Fitting a minibinder to a bacterial globin

The surface this binder covers is a mostly helical patch on a globin domain-containing protein from Eisenibacter elegans, with nonpolar side chains in the middle and charged ones around the rim. The binder has 68 residues and lays its second and third helices across the patch.

Target sequence: MDNTILNADEKELIKNSWATLVAKSQQIGLHFYTQLFEQHPEFQPLFKDNTQEQARKLSYIITLVVTKLDKLEHIGEEVKYLGKRHINYQVRPEYFDPFLALLLQSIKEVYPEYWSDELNNAWSKVLHNVGEAMKKVLAGA

Starting binder sequence: PRFTEEERREILEEMNPDSRDWARRAIRALEREFEKAGGEPTPEEIARARRILRDQHRGLREFRRDLN

Here is the predicted structure of the unmutated complex.
Amino acid sequence: MDNTILNADEKELIKNSWATLVAKSQQIGLHFYTQLFEQHPEFQPLFKDNTQEQARKLSYIITLVVTKLDKLEHIGEEVKYLGKRHINYQVRPEYFDPFLALLLQSIKEVYPEYWSDELNNAWSKVLHNVGEAMKKVLAGA
Amino acid sequence: PRFTEEERREILEEMNPDSRDWARRAIRALEREFEKAGGEPTPEEIARARRILRDQHRGLREFRRDLN
Repeated sequence: MDNTILNADEKELIKNSWATLVAKSQQIGLHFYTQLFEQHPEFQPLFKDNTQEQARKLSYIITLVVTKLDKLEHIGEEVKYLGKRHINYQVRPEYFDPFLALLLQSIKEVYPEYWSDELNNAWSKVLHNVGEAMKKVLAGA
Repeated sequence: PRFTEEERREILEEMNPDSRDWARRAIRALEREFEKAGGEPTPEEIARARRILRDQHRGLREFRRDLN
């Protein structure tokens, strides 16, 4: 069963929620990376930039994904270029699931008043698609 | 309290065409936050909102250059 396909309502939820969340994207990113390195100290050497710069780059990636939702068949090519340019070669495929789960939780914790089960499901699908595409980049490297 | 049509146009003209639909949503979201505050946005708040959107545009341009 293909749970990764976003329907039109889910795409609208993602676009609208990120439009609201982007004003706090630096806060989301700083919170996320603080929690990530606390829970997974082994991930810290994989990131070269300071946390503020990493948070900025994270927001650019999310915005790129959100603006490309209507072209989901092309999201793999977008992620492929992103992976080739920005993924440390020491990243293992099993790192993506905990990384993306924590990212989802971090967005939710910064803006709990906007969060619903429907929004959670839609963001989970988007992040899952990105993670699977990134795993494919690593497998082909 | 809302962005003027000129302010909205200026923000959108800075955005890549594929990002303009999302940018319109972001402008409306910022306007809703101004309305909840119950007052007119300060020039500082407007400048911050424009900076947020410009920063996203610049970041997207960097990644698009790598894709093309």

Every structure and outcome here is a model's prediction, and none has been checked by experiment. Each variant is made from the best design so far and compared with it. Replacements are always in the binder.

1. Would W22F make a stronger or a weaker candidate? Binder W22, in the second helix, packs against target K15, W18, A19, V22, T63, V66 and T67. Neither, it seems: the two are predicted to be about equivalent, so tryptophan stays. Phenylalanine reaches only target W18, V22 and T63, which suggests that a smaller ring covers the essential part of the site.

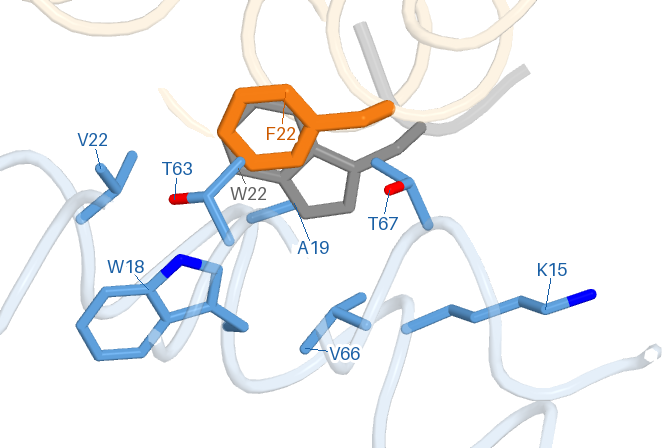
W22F near target W18, V22 and T63, with the old side chain in gray, the new one in orange and target residues in blue. Dashes in these pictures mark polar contacts in a single prediction; the text counts only contacts that most of the models share.

2. Is W22M, which puts a flexible chain in place of that same ring, expected to be a poorer binder? Yes, it is predicted to be poorer. Methionine touches target W18, A19 and V66 but misses V22 and T63, and binder I52 also loses target V22. Being nonpolar is apparently not enough here.

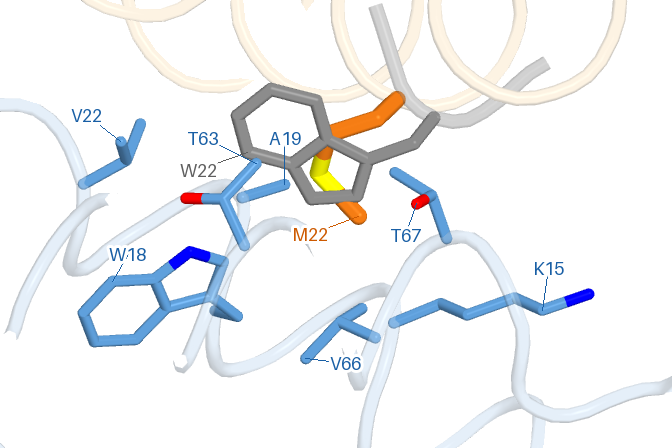
W22M among target W18, A19, V22, T63 and V66.

3. Is D21M/G59A/F63V predicted to bind better or worse? Binder D21 and G59 only graze target K15 and Y60, respectively, while F63, in the third helix, packs against target Y60, I61, L82 and H86. Worse, by prediction, and no reliable pose emerges. Valine may be too short for that nonpolar patch, though the other replacements could share the blame.

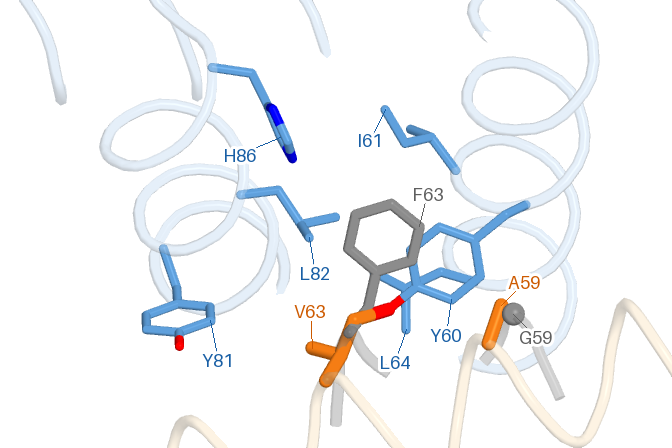
F63V and G59A near target Y60, I61, L82 and H86.

4. Does S19T/E40P reduce predicted binding? Binder S19 brushes target T67, and E40 sits in a loop with no lasting target contact. No, predicted binding holds about level, and the starting design is kept. T19 still only brushes the target and P40 stays clear of it, so the interface has little to notice.

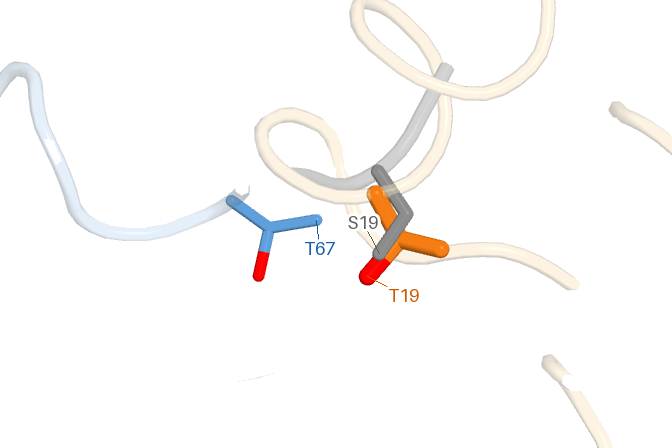
S19T beside target T67.

5. Is W22I/D66A a stronger or a weaker candidate? Binder W22 spans the site around target W18, V22 and T63, while D66 lightly touches target Y81. Weaker, the prediction says. Isoleucine packs only against target K15 and V66, binder I52 loses target V22, and A66 makes a backbone hydrogen bond to target R85. The missing ring is a plausible cause, as with methionine.

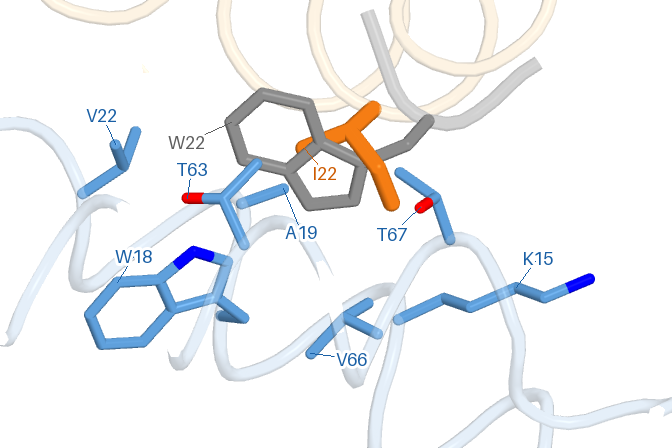
W22I among target K15, W18, V22, T63 and V66.

6. Is L30F modelled as a poorer binder? Binder L30, in the second helix, just reaches target A23. No, it is predicted to bind better, and it becomes the best design so far. F30 packs against target A23 and binder A29 gains target A19, although binder I52 gives up A23. The larger side chain probably fills space that leucine leaves open.

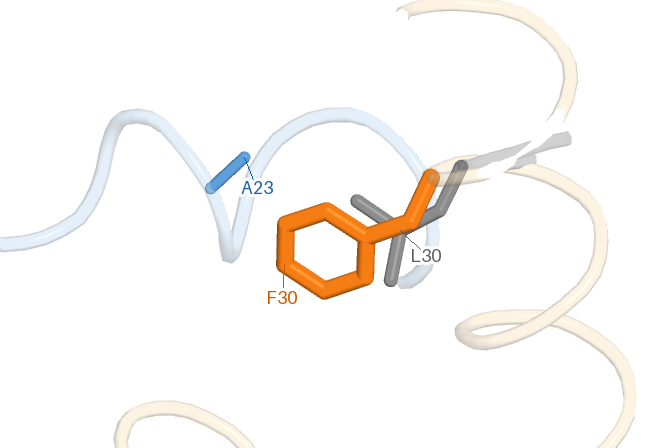
L30F beside target A23.

7. Would W22E/K36F be expected to bind better or worse? In the current design, binder W22 adds a hydrogen bond to the backbone of target K15 to its broad packing, and K36 grazes target Y111. Far worse, according to the model, which cannot place the binder with confidence. Burying a charge in a largely nonpolar site is the likely problem, though K36F is not tested separately.

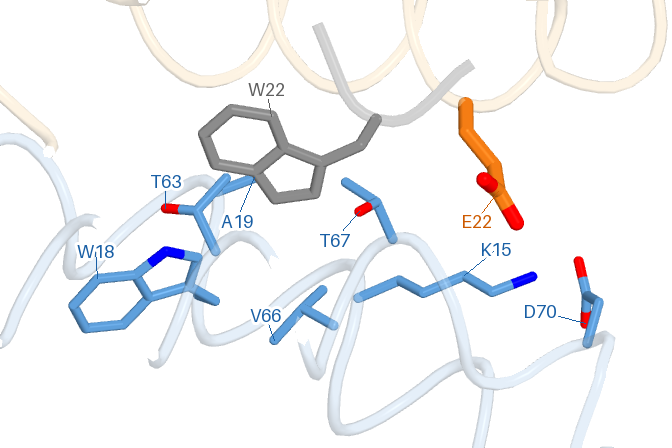
W22E laid onto the earlier design's pose, near target K15, W18, A19, T63 and V66.

8. Does R25V/A29P/I52R reduce computed binding? Binder R25 forms a salt bridge with target E12, hydrogen bonds to N16 and lies against the like-charged K15. Binder A29 rests on target A19, and I52 on target V22. Yes, predicted binding falls sharply, with no dependable pose. Any of these could be responsible: valine cannot form the salt bridge, proline tends to disrupt helices, and arginine brings charge to a nonpolar contact.

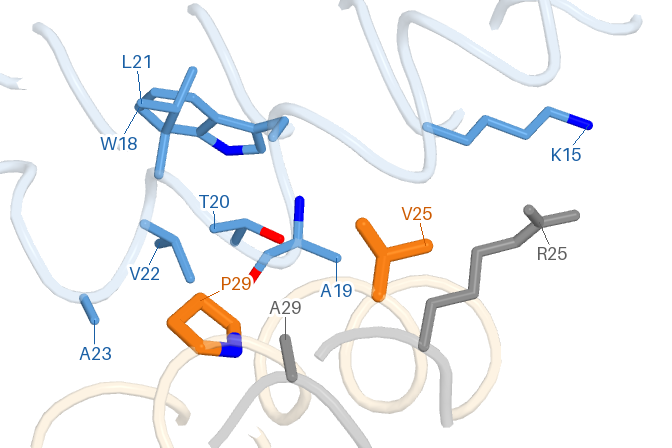
R25V and A29P laid onto the earlier design's pose, near target K15, A19 and T20.

9. Would R25E alone make a stronger or a weaker candidate? Binder R25 pairs with target E12 and N16 but also sits close to the positive K15. Weaker, it appears from the model. Glutamate packs against target N16 and A19 without the salt bridge or hydrogen bond, and binder D18 loses a salt bridge with target K71. Pairing with E12 seems to matter more than avoiding K15.

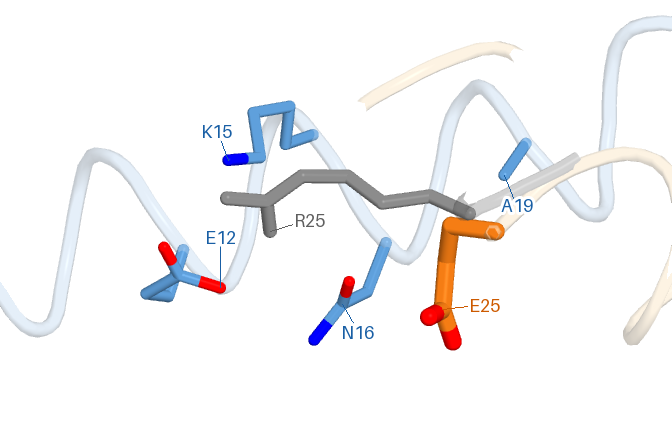
R25E near target E12, K15, N16 and A19.

10. Is I52T/Q56K expected to be a poorer binder? Both third-helix residues pack against target V22, and Q56 also packs against and hydrogen bonds to target S59 and T63. Yes, it is predicted to be much poorer. Threonine hardly reaches target V22, while lysine bonds to target S25 and S59 and leaves T63. Binder W22 and A29 lose contacts too, so the damage may spread to the neighboring helix.

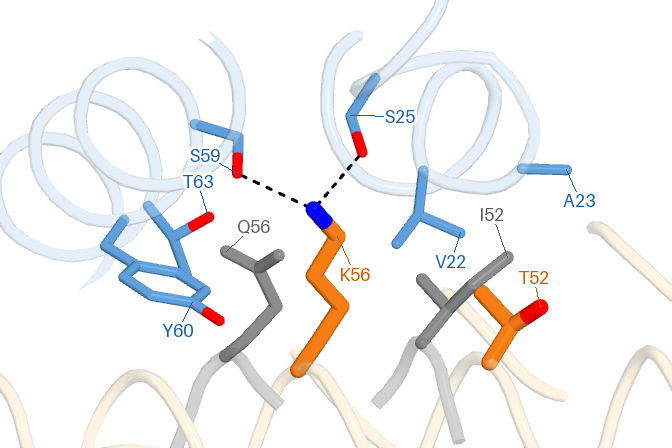
Q56K and I52T near target V22, S25, S59 and T63.

11. Is F30E/Q56Y predicted to bind better or worse? Binder F30 covers target A23, and Q56 links target S59 and T63. Worse, in the prediction. Tyrosine keeps hydrogen bonds to both and packs against target V22, S59 and Y60, but E30 scarcely touches target A23. Binder R48 loses its hydrogen bond to the backbone of that alanine, and I52 loses target V22. Loosening this end of the interface may outweigh what tyrosine offers.

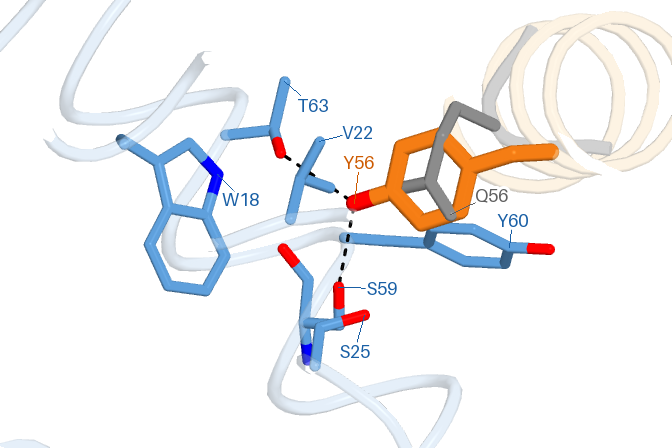
Q56Y near target V22, S59, Y60 and T63, with the old binder laid onto the new pose.

12. Does W22L/L60I/F63S reduce predicted binding? Binder W22 fills its broad site, L60 packs against target Y60 and L64, and F63 against target K57, I61, L82 and H86. Yes, the model expects it to. L22 keeps only target K15 and V66, I60 grazes target L64, and S63 makes no lasting contact. Packing thins at every replaced position, so none can be singled out.

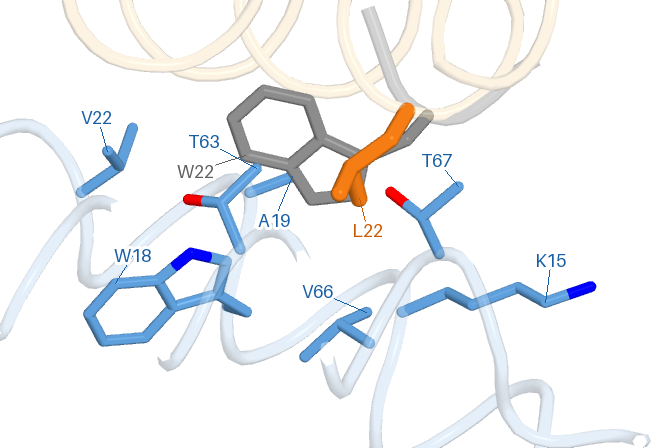
W22L among target K15, W18, V22, T63 and V66.

13. Is Q56R a stronger or a weaker candidate? Binder Q56 sits against target V22, S59 and T63, hydrogen bonding to the latter pair. Much weaker, the prediction suggests. Arginine bonds to target S25 and S59 and packs against Y60, but leaves V22 and T63, while binder W22 loses target K15 and V66. Like lysine, it seems a poor fit for a space that suits a shorter, neutral amide.

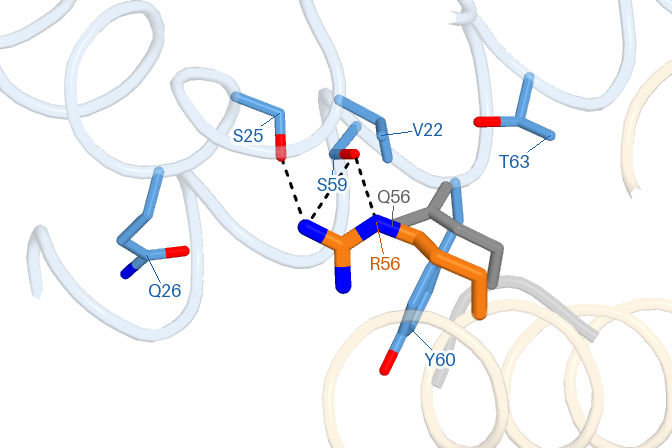
Q56R near target V22, S25, S59, Y60 and T63.

14. Is R25T/R48M/L60N modelled as a poorer binder? Binder R25 pairs with target E12 and N16, R48 hydrogen bonds to the backbone of target A23, and L60 packs against target Y60 and L64. Yes, far poorer by prediction. T25 packs only against target A19, M48 has no lasting contact, and N60 just brushes target Y60 and L82. Losing polar anchors and nonpolar packing together probably explains the size of the drop.

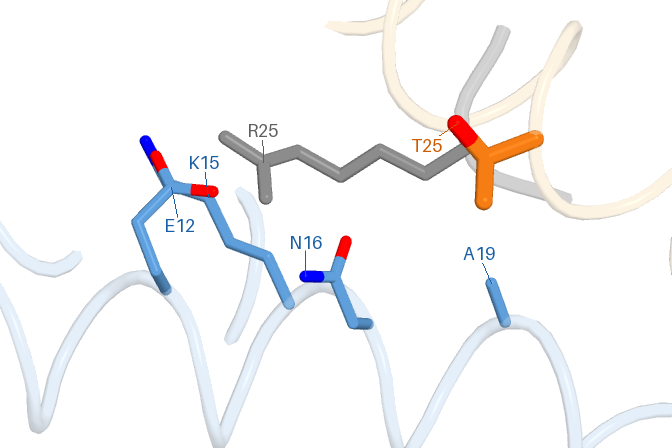
R25T near target E12, K15, N16 and A19.

15. Would A29E/D55Y/D66T be expected to bind better or worse? Binder A29 rests on target A19, while D55 and D66 form salt bridges with target R56 and R85, respectively. Far worse, the model predicts, and it finds no convincing pose. Glutamate may crowd the close approach of the helices, and neither new residue at 55 or 66 can form a salt bridge, but these effects cannot be separated.

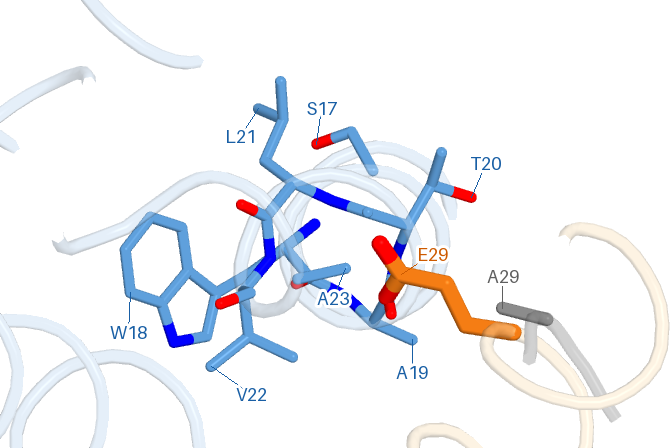
A29E laid onto the earlier design's pose, near target A19, T20 and A23.

16. Does W22F/D66A reduce computed binding? Binder W22 packs broadly and bonds to the backbone of target K15, and D66 pairs with target R85. No, predicted binding increases, and this becomes the best design so far. F22 packs against target W18, V22 and T63, while A66 only grazes target Y81 and R85. Binder I52 regains target A23, and D55 now packs against and hydrogen bonds to target Y60, though some other contacts go. The binder may seat itself better overall. W22F alone was neutral before L30F, so neither replacement can claim the gain.

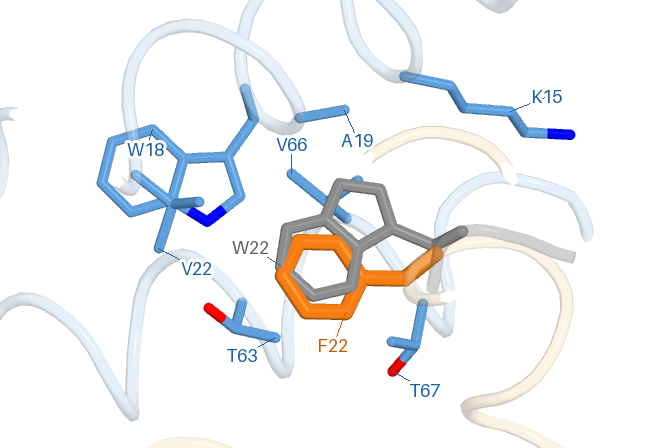
W22F among target K15, W18, V22 and T63.

17. Would N16D/E45D/F63L make a stronger or a weaker candidate? Binder N16, in a loop, and E45, in the third helix, have no lasting target contact, while F63 packs against target Y60, L82 and H86. Stronger, it seems from the model, and all three are carried forward. D16 and D45 stay off the target, and L63 packs against target Y60, I61, L64 and L82. Leucine may fit this patch more snugly, though it is not tested alone.

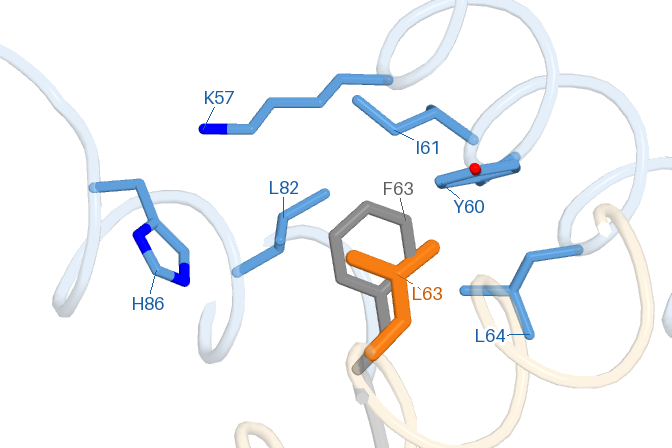
F63L among target Y60, I61, L64, L82 and H86.

18. Is D21E/F34W/H57N expected to be a poorer binder? Binder D21 grazes target K15, and F34 and H57 make no lasting contact with the target. No, it is predicted to bind better and becomes the best design so far. None of the new side chains holds a target contact. Elsewhere, binder A29 regains target A19 and K36 hydrogen bonds to target Y111, while binder D18 loses its salt bridge with target K68 and binder R64 moves away from that like charge. The contacts do not clearly explain the gain.

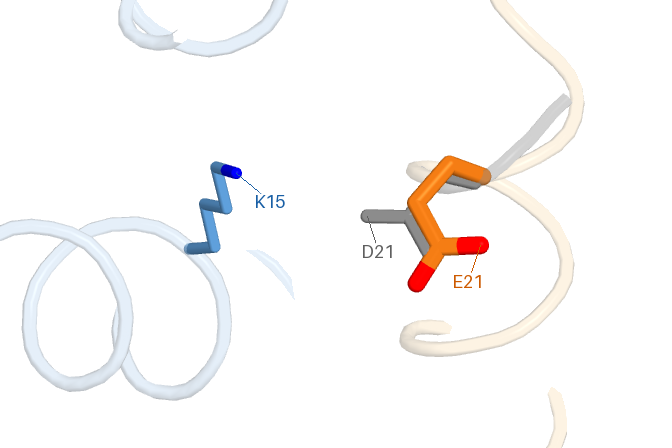
D21E near target K15.

19. Is D18Q/A26W/Q56D predicted to bind better or worse? Binder D18 and A26 lightly touch target T67 and A19, respectively, while Q56 packs against target V22 and Y60 and bonds to S59 and T63. Far worse, by prediction. Q18 stays marginal, W26 packs against target A19, and D56 keeps those hydrogen bonds but leaves target V22. Binder R48 also loses the backbone of target A23. A buried charge at 56 or bulk at 26 could be costly, but the contacts alone do not account for so large a drop.

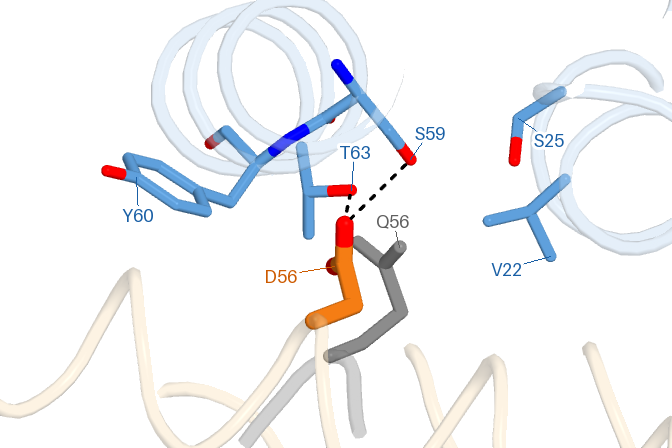
Q56D near target V22, S59, Y60 and T63.

The best design overall is variant 18, which carries N16D/D21E/W22F/L30F/F34W/E45D/H57N/F63L/D66A. It has a confidently modelled interface and is predicted to bind far better than the starting design.

Final binder sequence: PRFTEEERREILEEMDPDSREFARRAIRAFEREWEKAGGEPTPEDIARARRILRDQNRGLRELRRALN

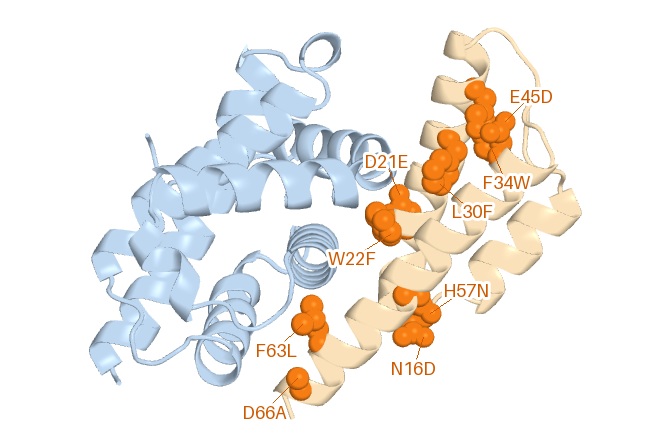
The final complex, with the target in pale blue, the binder in pale orange and the side chains that differ from the start as orange spheres.

For this target, the predictions favor an aromatic ring at binder position 22, covering target W18, V22 and T63, and glutamine at 56, hydrogen bonding to target S59 and T63. Arginine at 25 is favored for pairing with target E12 and N16, and phenylalanine is preferred to leucine at 30, near target A23.

Support for the remaining positions comes from combined replacements and the final model. These favor a small residue at binder position 29, against target A19 and T20, isoleucine at 52, against target V22 and A23, and leucines at 60 and 63 on the patch around target L64. Binder R48 and D55 add hydrogen bonds to the target's A23 backbone and Y60, and binder E33 and K36 to target Y111.

The predictions argue against nonaromatic side chains at binder position 22, charge reversal at 25 and charged residues at 56, especially arginine. More tentatively, they also disfavor short or polar side chains at 52, 60 and 63.